# Interface mutations in a minibinder against a stage 0 sporulation protein A homolog

The surface covered by the binder lay across a helix near the N terminus of the target, a bacterial stage 0 sporulation protein A homolog, and extended onto a neighbouring loop and the start of the last helix. Its middle was hydrophobic, formed by aliphatic side chains, a proline and phenylalanines, while acidic residues and lysines lined its edges.

Target sequence, possibly a single domain of the protein: MENKTVLIVDDDEEIQKLLSVFIKKLGYRAETRTNAIRAKEWLSSNRPILMLIDIMLPDATGIELCQWLNSQEDLKNIPVIHMSALTDEIAQEDSLLSGARDFISKPFDFKILKKKIENLVKEER

Starting design, a 65-residue minibinder: MSAREEFEAALAEARRFHAEVLRLAEELAEDEEEAAELAQISDDLFTRYYRLIMKKFRRLLARQQ

The binder met this surface with two helices. From helix 1, F17, V21 and L24 covered the area around target L18 and F110. From helix 2, L38, I41 and L45 ran along the target helix between E14 and V21. Each round tested one or more binder mutations against the baseline, meaning the best design up to that point. All structures and outcomes were computed, and none was confirmed by experiment.

## 1. I41Y

The I41Y variant was predicted to bind far worse than the starting design and was discarded. I41, in binder helix 2, had rested against target E14 and K17, whose side chains offer nonpolar stems beneath their charged tips. The variant could not be placed reliably on the target, so the cause could only be inferred: a tyrosine ring may have been a poor match for a space that suited compact, branched isoleucine.

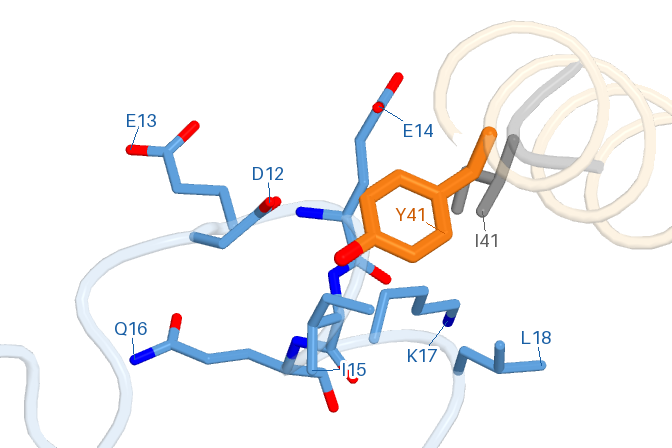
I41Y laid onto the earlier pose, with the old side chain in gray, the new one in orange and target residues D12 through L18 in blue. The close-ups each come from a single predicted structure, whose polar contacts are dashed; some don't hold up in repeat predictions, and the text doesn't count them.

## 2. E34Q/L38W/L45V

The triple mutation E34Q/L38W/L45V scored far below the baseline and was not kept. Along binder helix 2, E34 had formed a salt bridge with target K17, L38 had contacted target V21, and L45 had contacted target I15. The variant, which had no dependable binding pose, removed a charge, enlarged one leucine and shortened another all at once. The loss could not be assigned to any single change.

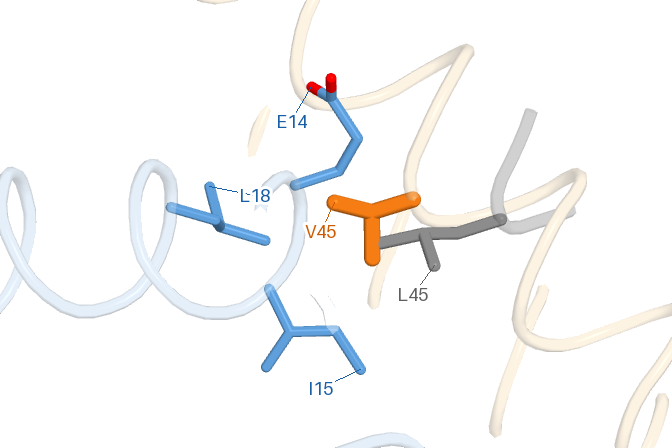
L45V beside target E14, I15 and L18.

## 3. I41R

I41R made a far poorer predicted binder, leaving the baseline unchanged. Arginine might in principle have paired with target E14, but it also brought a positive charge toward target K17 and gave up the branched hydrocarbon that had lain against both. No trustworthy pose emerged to show which effect mattered.

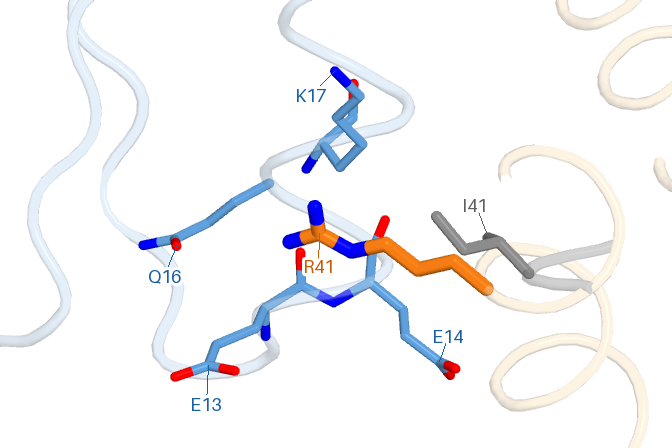
I41R superimposed on the earlier pose, with target E13, E14, Q16 and K17.

## 4. R16H/L38A/L45F

With R16H/L38A/L45F, the design was predicted to bind far worse, and the mutations were dropped. In binder helix 1, R16 had hydrogen-bonded to the backbone of target F108 and leaned on target D109, a reach that histidine might not match. In helix 2, alanine removed most of the side chain facing target V21, while phenylalanine added bulk near target I15. The variant's placement was uncertain, and any of the three changes could have been responsible.

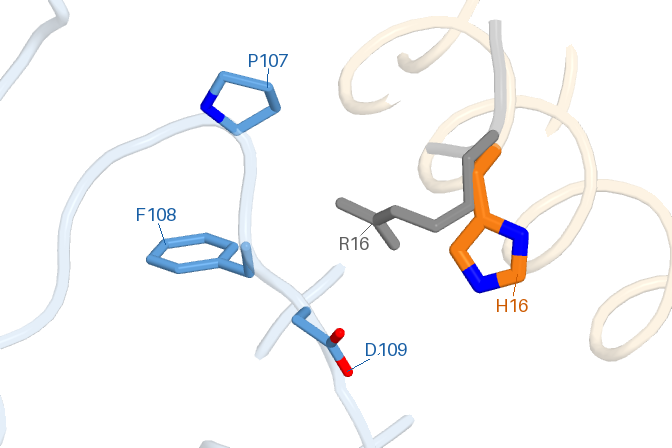
R16H laid onto the earlier pose, near target P107, F108 and D109.

## 5. I41Q

I41Q scored far below the baseline, so isoleucine stayed. Once more, the contacts with target E14 and K17 gave way to a complex that could not be modelled with confidence. Glutamine is uncharged and only modestly larger than isoleucine, so neither bulk nor charge alone accounted for all three substitutions. The likelier reading was that the position needed a compact, nonpolar side chain.

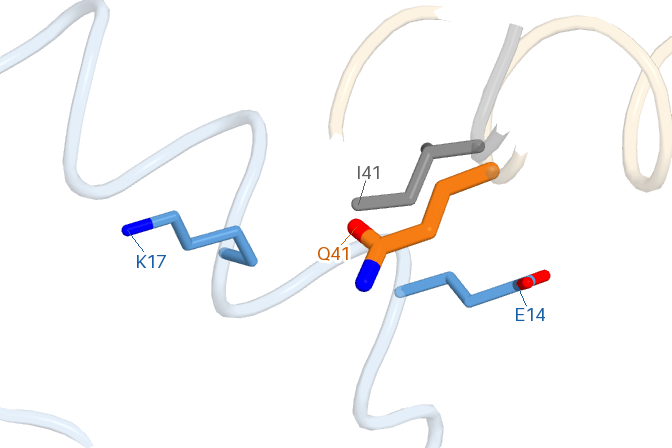
I41Q superimposed on the earlier pose, with target E14 and K17.

## 6. V21T

V21T was predicted to bind better and became the new baseline. In binder helix 1, V21 had contacted target L18; T21 kept that contact and also reached target F110. Nearby, binder L38 came against target K17, while binder E37 lost its contact and salt bridge with that lysine. Threonine has nearly the shape of valine, and its hydroxyl showed no hydrogen bond to the target, so the gain may have come from a small adjustment in how the helices sat.

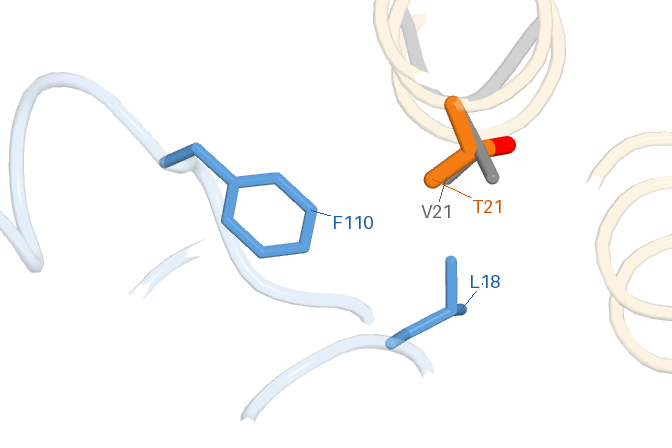
V21T with target L18 and F110.

## 7. L52Q

L52Q scored about level with the V21T baseline and was not carried forward. Neither leucine nor glutamine at this position, late in binder helix 2, held a consistent contact with the target. The neighbouring binder residue I53 lost its contact with target L86 at no evident cost, suggesting that this edge contributed little.

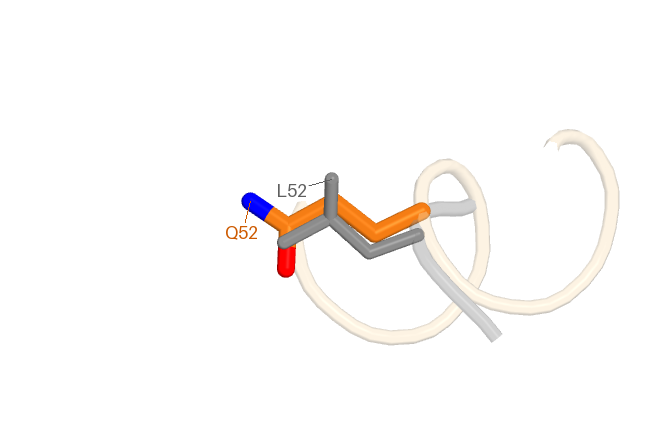
L52Q, with no target residue near enough to be drawn.

## 8. E20D

E20D left predicted binding essentially unchanged, and the baseline was retained. E20, in binder helix 1, had lain against target F110 with its negative charge close to that of target D109. The shorter aspartate lost the F110 contact but remained near D109, so shortening the side chain did not remove the meeting of like charges.

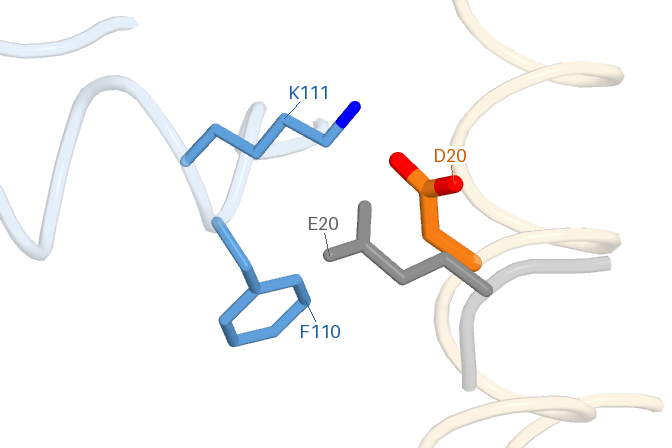
E20D near target F110 and K111.

## 9. Y49E

The Y49E variant was a far poorer predicted binder and was set aside. Y49, in binder helix 2, had rested on target K106 and P107, whereas glutamate made no lasting contact, even with the lysine. Binder T21 also parted from target F110, and binder I53 from target L86. A contact between binder E13 and target P107 and a hydrogen bond from binder R16 to the target F108 backbone appeared but did not compensate. Aromatic rings sit well against proline, and losing the ring plausibly loosened this side of the interface.

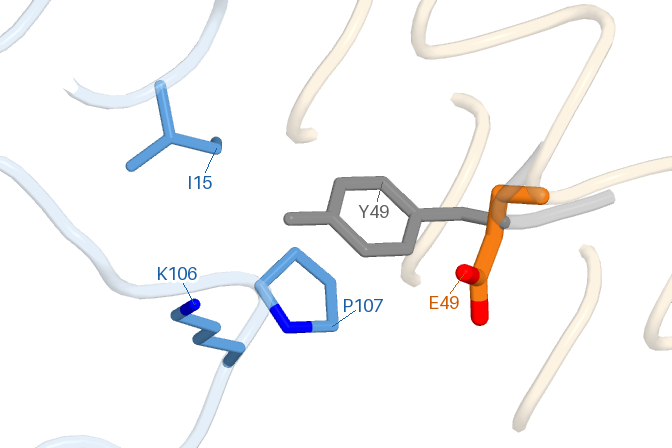
Y49E with target I15, K106 and P107.

## 10. E20Q/L28D/E34F

E20Q/L28D/E34F scored above the baseline, and all three mutations were carried forward alongside V21T. Binder Q20 replaced the like-charge approach to target D109 with a hydrogen bond, and it bonded to the backbone of target F110 while staying against that residue. At the end of binder helix 1, L28 had touched target V21 and K25; D28 kept only the K25 contact but added a salt bridge to it. In helix 2, F34 exchanged a salt bridge with target K17 for nonpolar contact with target V21.

Elsewhere, binder L24 reached target F22, binder E37 paired with target K17, and binder L38 left target V21. The new polar pairings offered a reasonable explanation, although this round alone could not divide the credit.

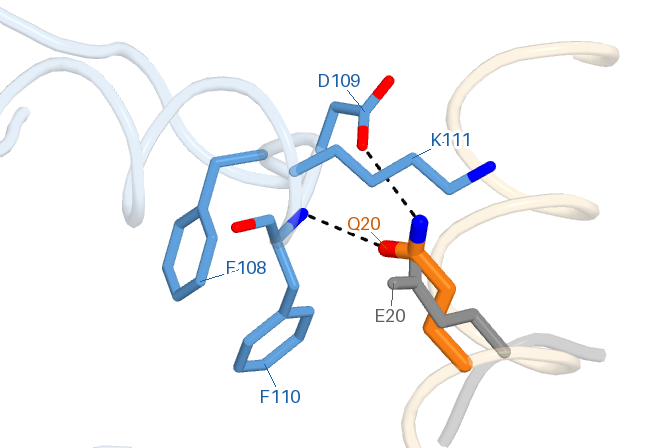
E20Q with target F108, D109, F110 and K111.

## 11. Y49F

Y49F was predicted to bind about as well as the new baseline and was not adopted. Phenylalanine lay against target K106 and P107 just as tyrosine had. Together with the large loss for glutamate, this suggested that the ring did the work at binder position 49 and that the hydroxyl was dispensable.

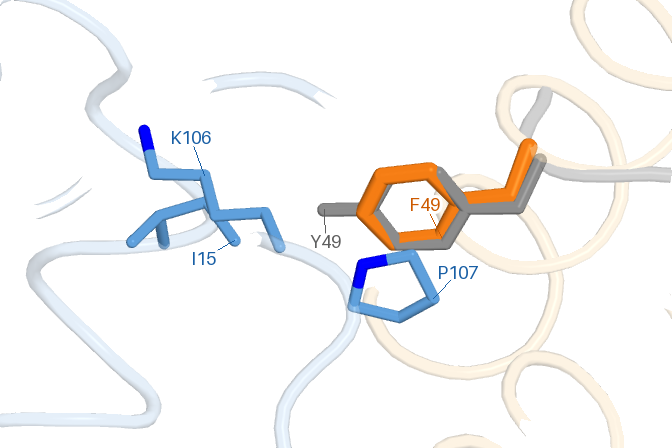
Y49F beside target I15, K106 and P107.

## 12. D28S/L45W/Y49F

The combination D28S/L45W/Y49F scored far below the baseline and was rejected. Serine removed the charge that had paired with target K25, and tryptophan put a large ring system where binder L45 had met target I15. No reliable pose was obtained. Because Y49F alone had been neutral, suspicion fell on the lost salt bridge, crowding at position 45, or both.

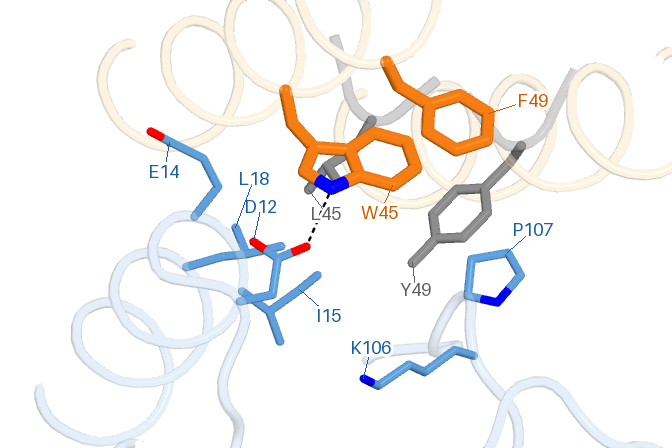
L45W and Y49F with target D12, E14, I15, L18, K106 and P107.

## 13. L38T

L38T was predicted to bind worse, and leucine was retained. L38, in binder helix 2, had pressed against target K17, whereas threonine only grazed target L18 and V21. Binder D28 also lost its close packing with target K25. Binder F17 and L45 gained contact with target L18, and binder E27 formed a salt bridge with target K25, without offsetting the loss. Threonine was probably too short or too polar to fill the space left by leucine.

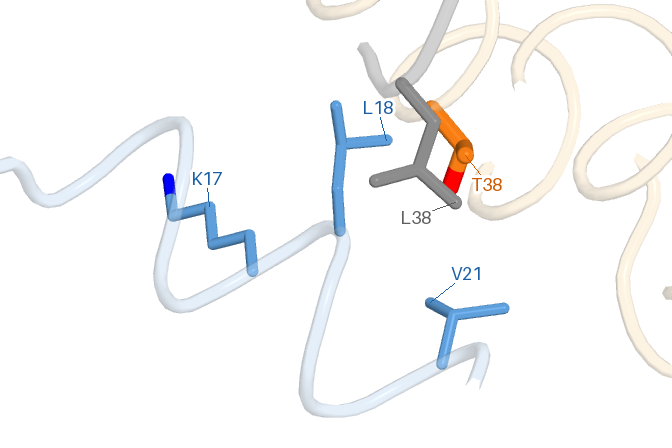
L38T with target K17, L18 and V21.

## 14. L52K

L52K made no appreciable difference to predicted binding, and the baseline stood. Binder L52 had only brushed target L86, and lysine found no stable partner. As with glutamine earlier, a polar side chain appeared to be tolerated at the fringe of the interface without adding anything.

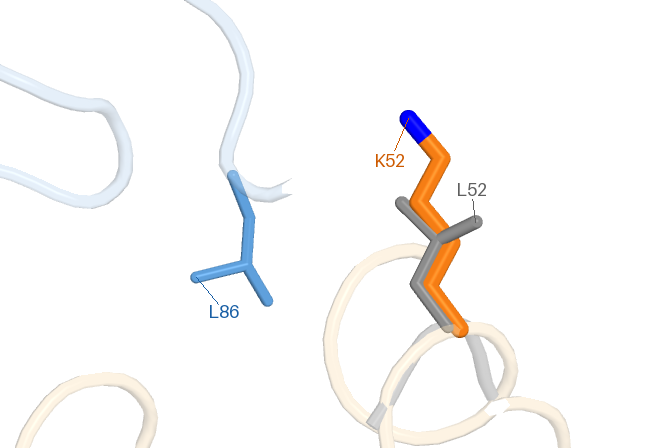
L52K near target L86.

## 15. F34E

F34E, a return to the starting residue, gave a better predicted binder and became the baseline. Binder F34 had contacted target V21; glutamate instead lay along target K17 and restored the salt bridge, which binder E37 gave up. Binder L38 regained target V21, and binder L45 reached target L18, so the charge pairing came with more nonpolar contact from the leucines.

The reversion also clarified round 10. The gain there belonged to E20Q, L28D or the two together, and E34F had been carried along despite a cost.

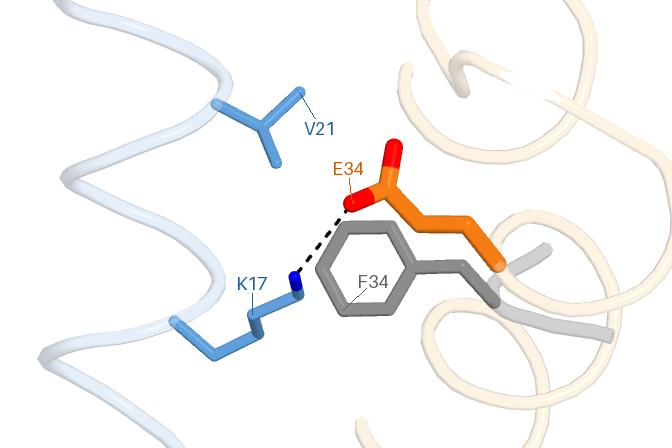
F34E with target K17 and V21.

## 16. E34W

E34W scored far below the baseline and was discarded. Tryptophan still touched target K17 but could not form a salt bridge, and binder L38 lost its contact with that lysine. Salt bridges from binder E27 to target K25 and from binder E37 to target K17, plus a contact between binder L24 and target F110, did not make up the difference. Both aromatic residues tried at position 34 thus fared worse than glutamate, consistent with a preference for an acidic partner to target K17 at this spot.

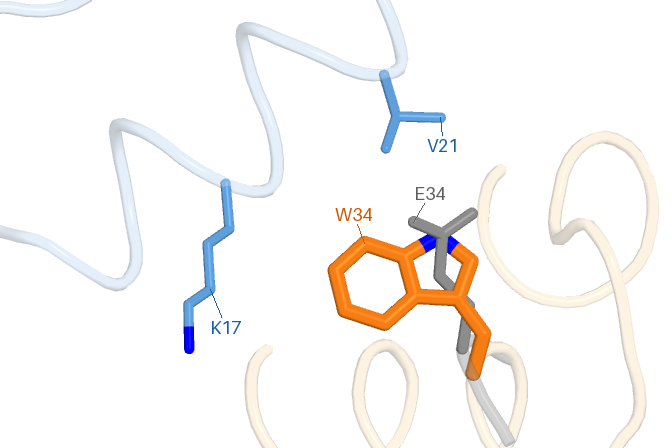
E34W beside target K17 and V21.

## 17. Q40R

The Q40R variant scored on a par with the baseline and was not kept. Q40, in binder helix 2, had made no persistent contact with the target, whereas arginine formed a salt bridge with target E14. The contacts did not explain why this brought no gain. Possibly an exposed ion pair was worth little when binder R48 already engaged the same glutamate.

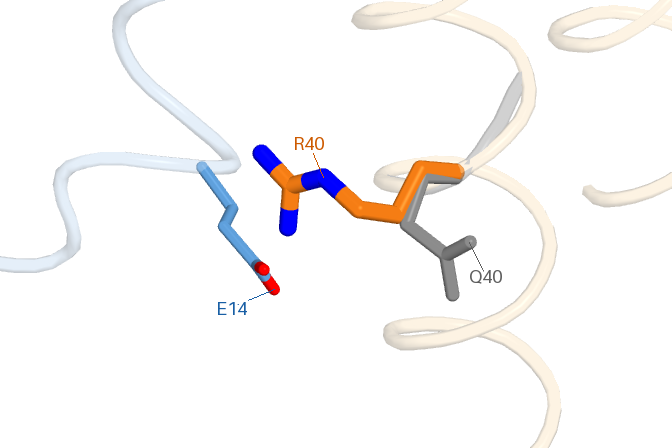
Q40R with target E14.

## 18. L52Q

L52Q, now tested on the updated baseline, was predicted to bind neither better nor worse, and leucine stayed. Binder L52 by this stage rested against target T87, while glutamine only skimmed target L86 and T87. Weakening that contact had no clear effect, again suggesting that this target loop was peripheral.

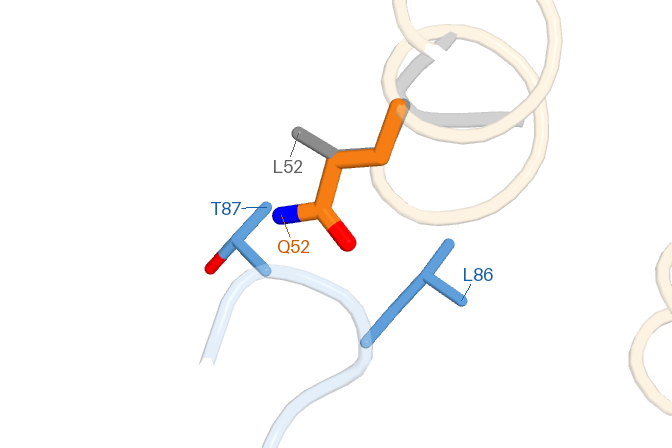
L52Q near target L86 and T87.

## 19. Y49F

Y49F, repeated on the current baseline, scored about the same and was not adopted. The binder's contacts with target K106 and P107 were preserved, supporting in a second background the inference that either aromatic ring served at this position.

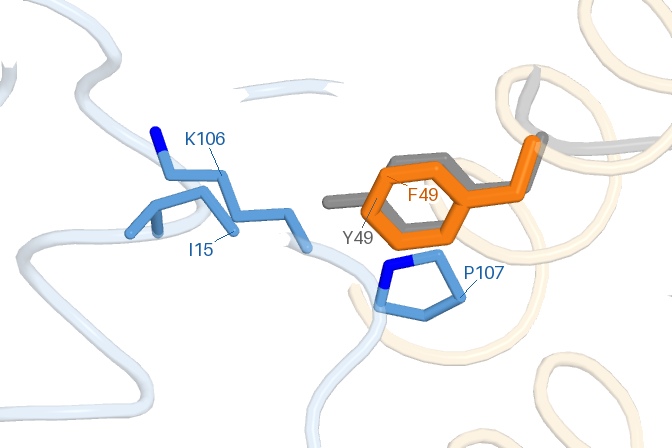
Y49F with target I15, K106 and P107.

## The final design and the target's preferences

The best design was the baseline established in round 15. It carried E20Q/V21T/L28D and was predicted to bind far better than the starting design, with a confidently modelled interface.

Final sequence: MSAREEFEAALAEARRFHAQTLRLAEEDAEDEEEAAELAQISDDLFTRYYRLIMKKFRRLLARQQ

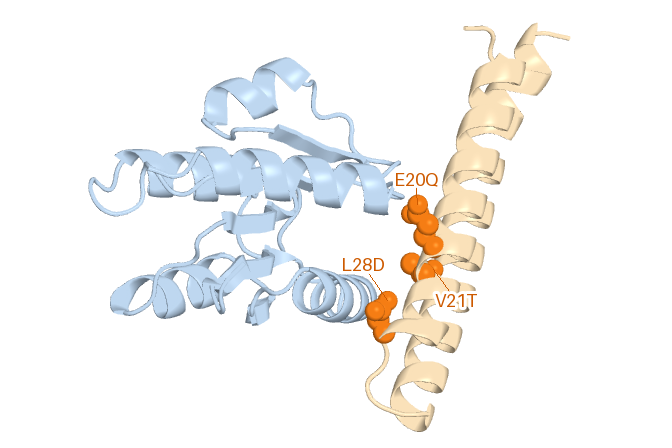
The whole final complex, with the target in pale blue, the binder in pale orange and the side chains that differ from the start as orange spheres.

The predictions favored a closely fitted, largely nonpolar centre. Binder position 41, against target E14, K17 and L18, preferred isoleucine by a wide margin over tyrosine, arginine and glutamine. Position 38 preferred leucine to threonine against target K17 and V21, and position 49 favored an aromatic ring over target K106 and P107. At position 21, threonine did better than valine beside target L18 and F110. Binder L45 also lay in this centre, and every variant that changed it scored far lower, though always with other mutations present. Binder F17 and L24 covered the hydrophobic patch but were never mutated, so their importance was inferred from contacts alone.

Around the rim, the predictions favored side chains complementary to the target's charges. The clearest case was glutamate at binder position 34, opposite target K17. A neutral amide at position 20, next to target D109, and aspartate at position 28, opposite target K25, were supported as a pair. Binder R16 completed the modelled rim by pairing with target D109, as did binder R48 with target D12 and E14, while the changes tried at positions 40 and 52 brought no benefit. On this evidence, the changes to avoid were aromatic or polar replacements for I41, a small polar residue at 38, an acid in place of the ring at 49, and an aromatic residue in place of the acid at 34.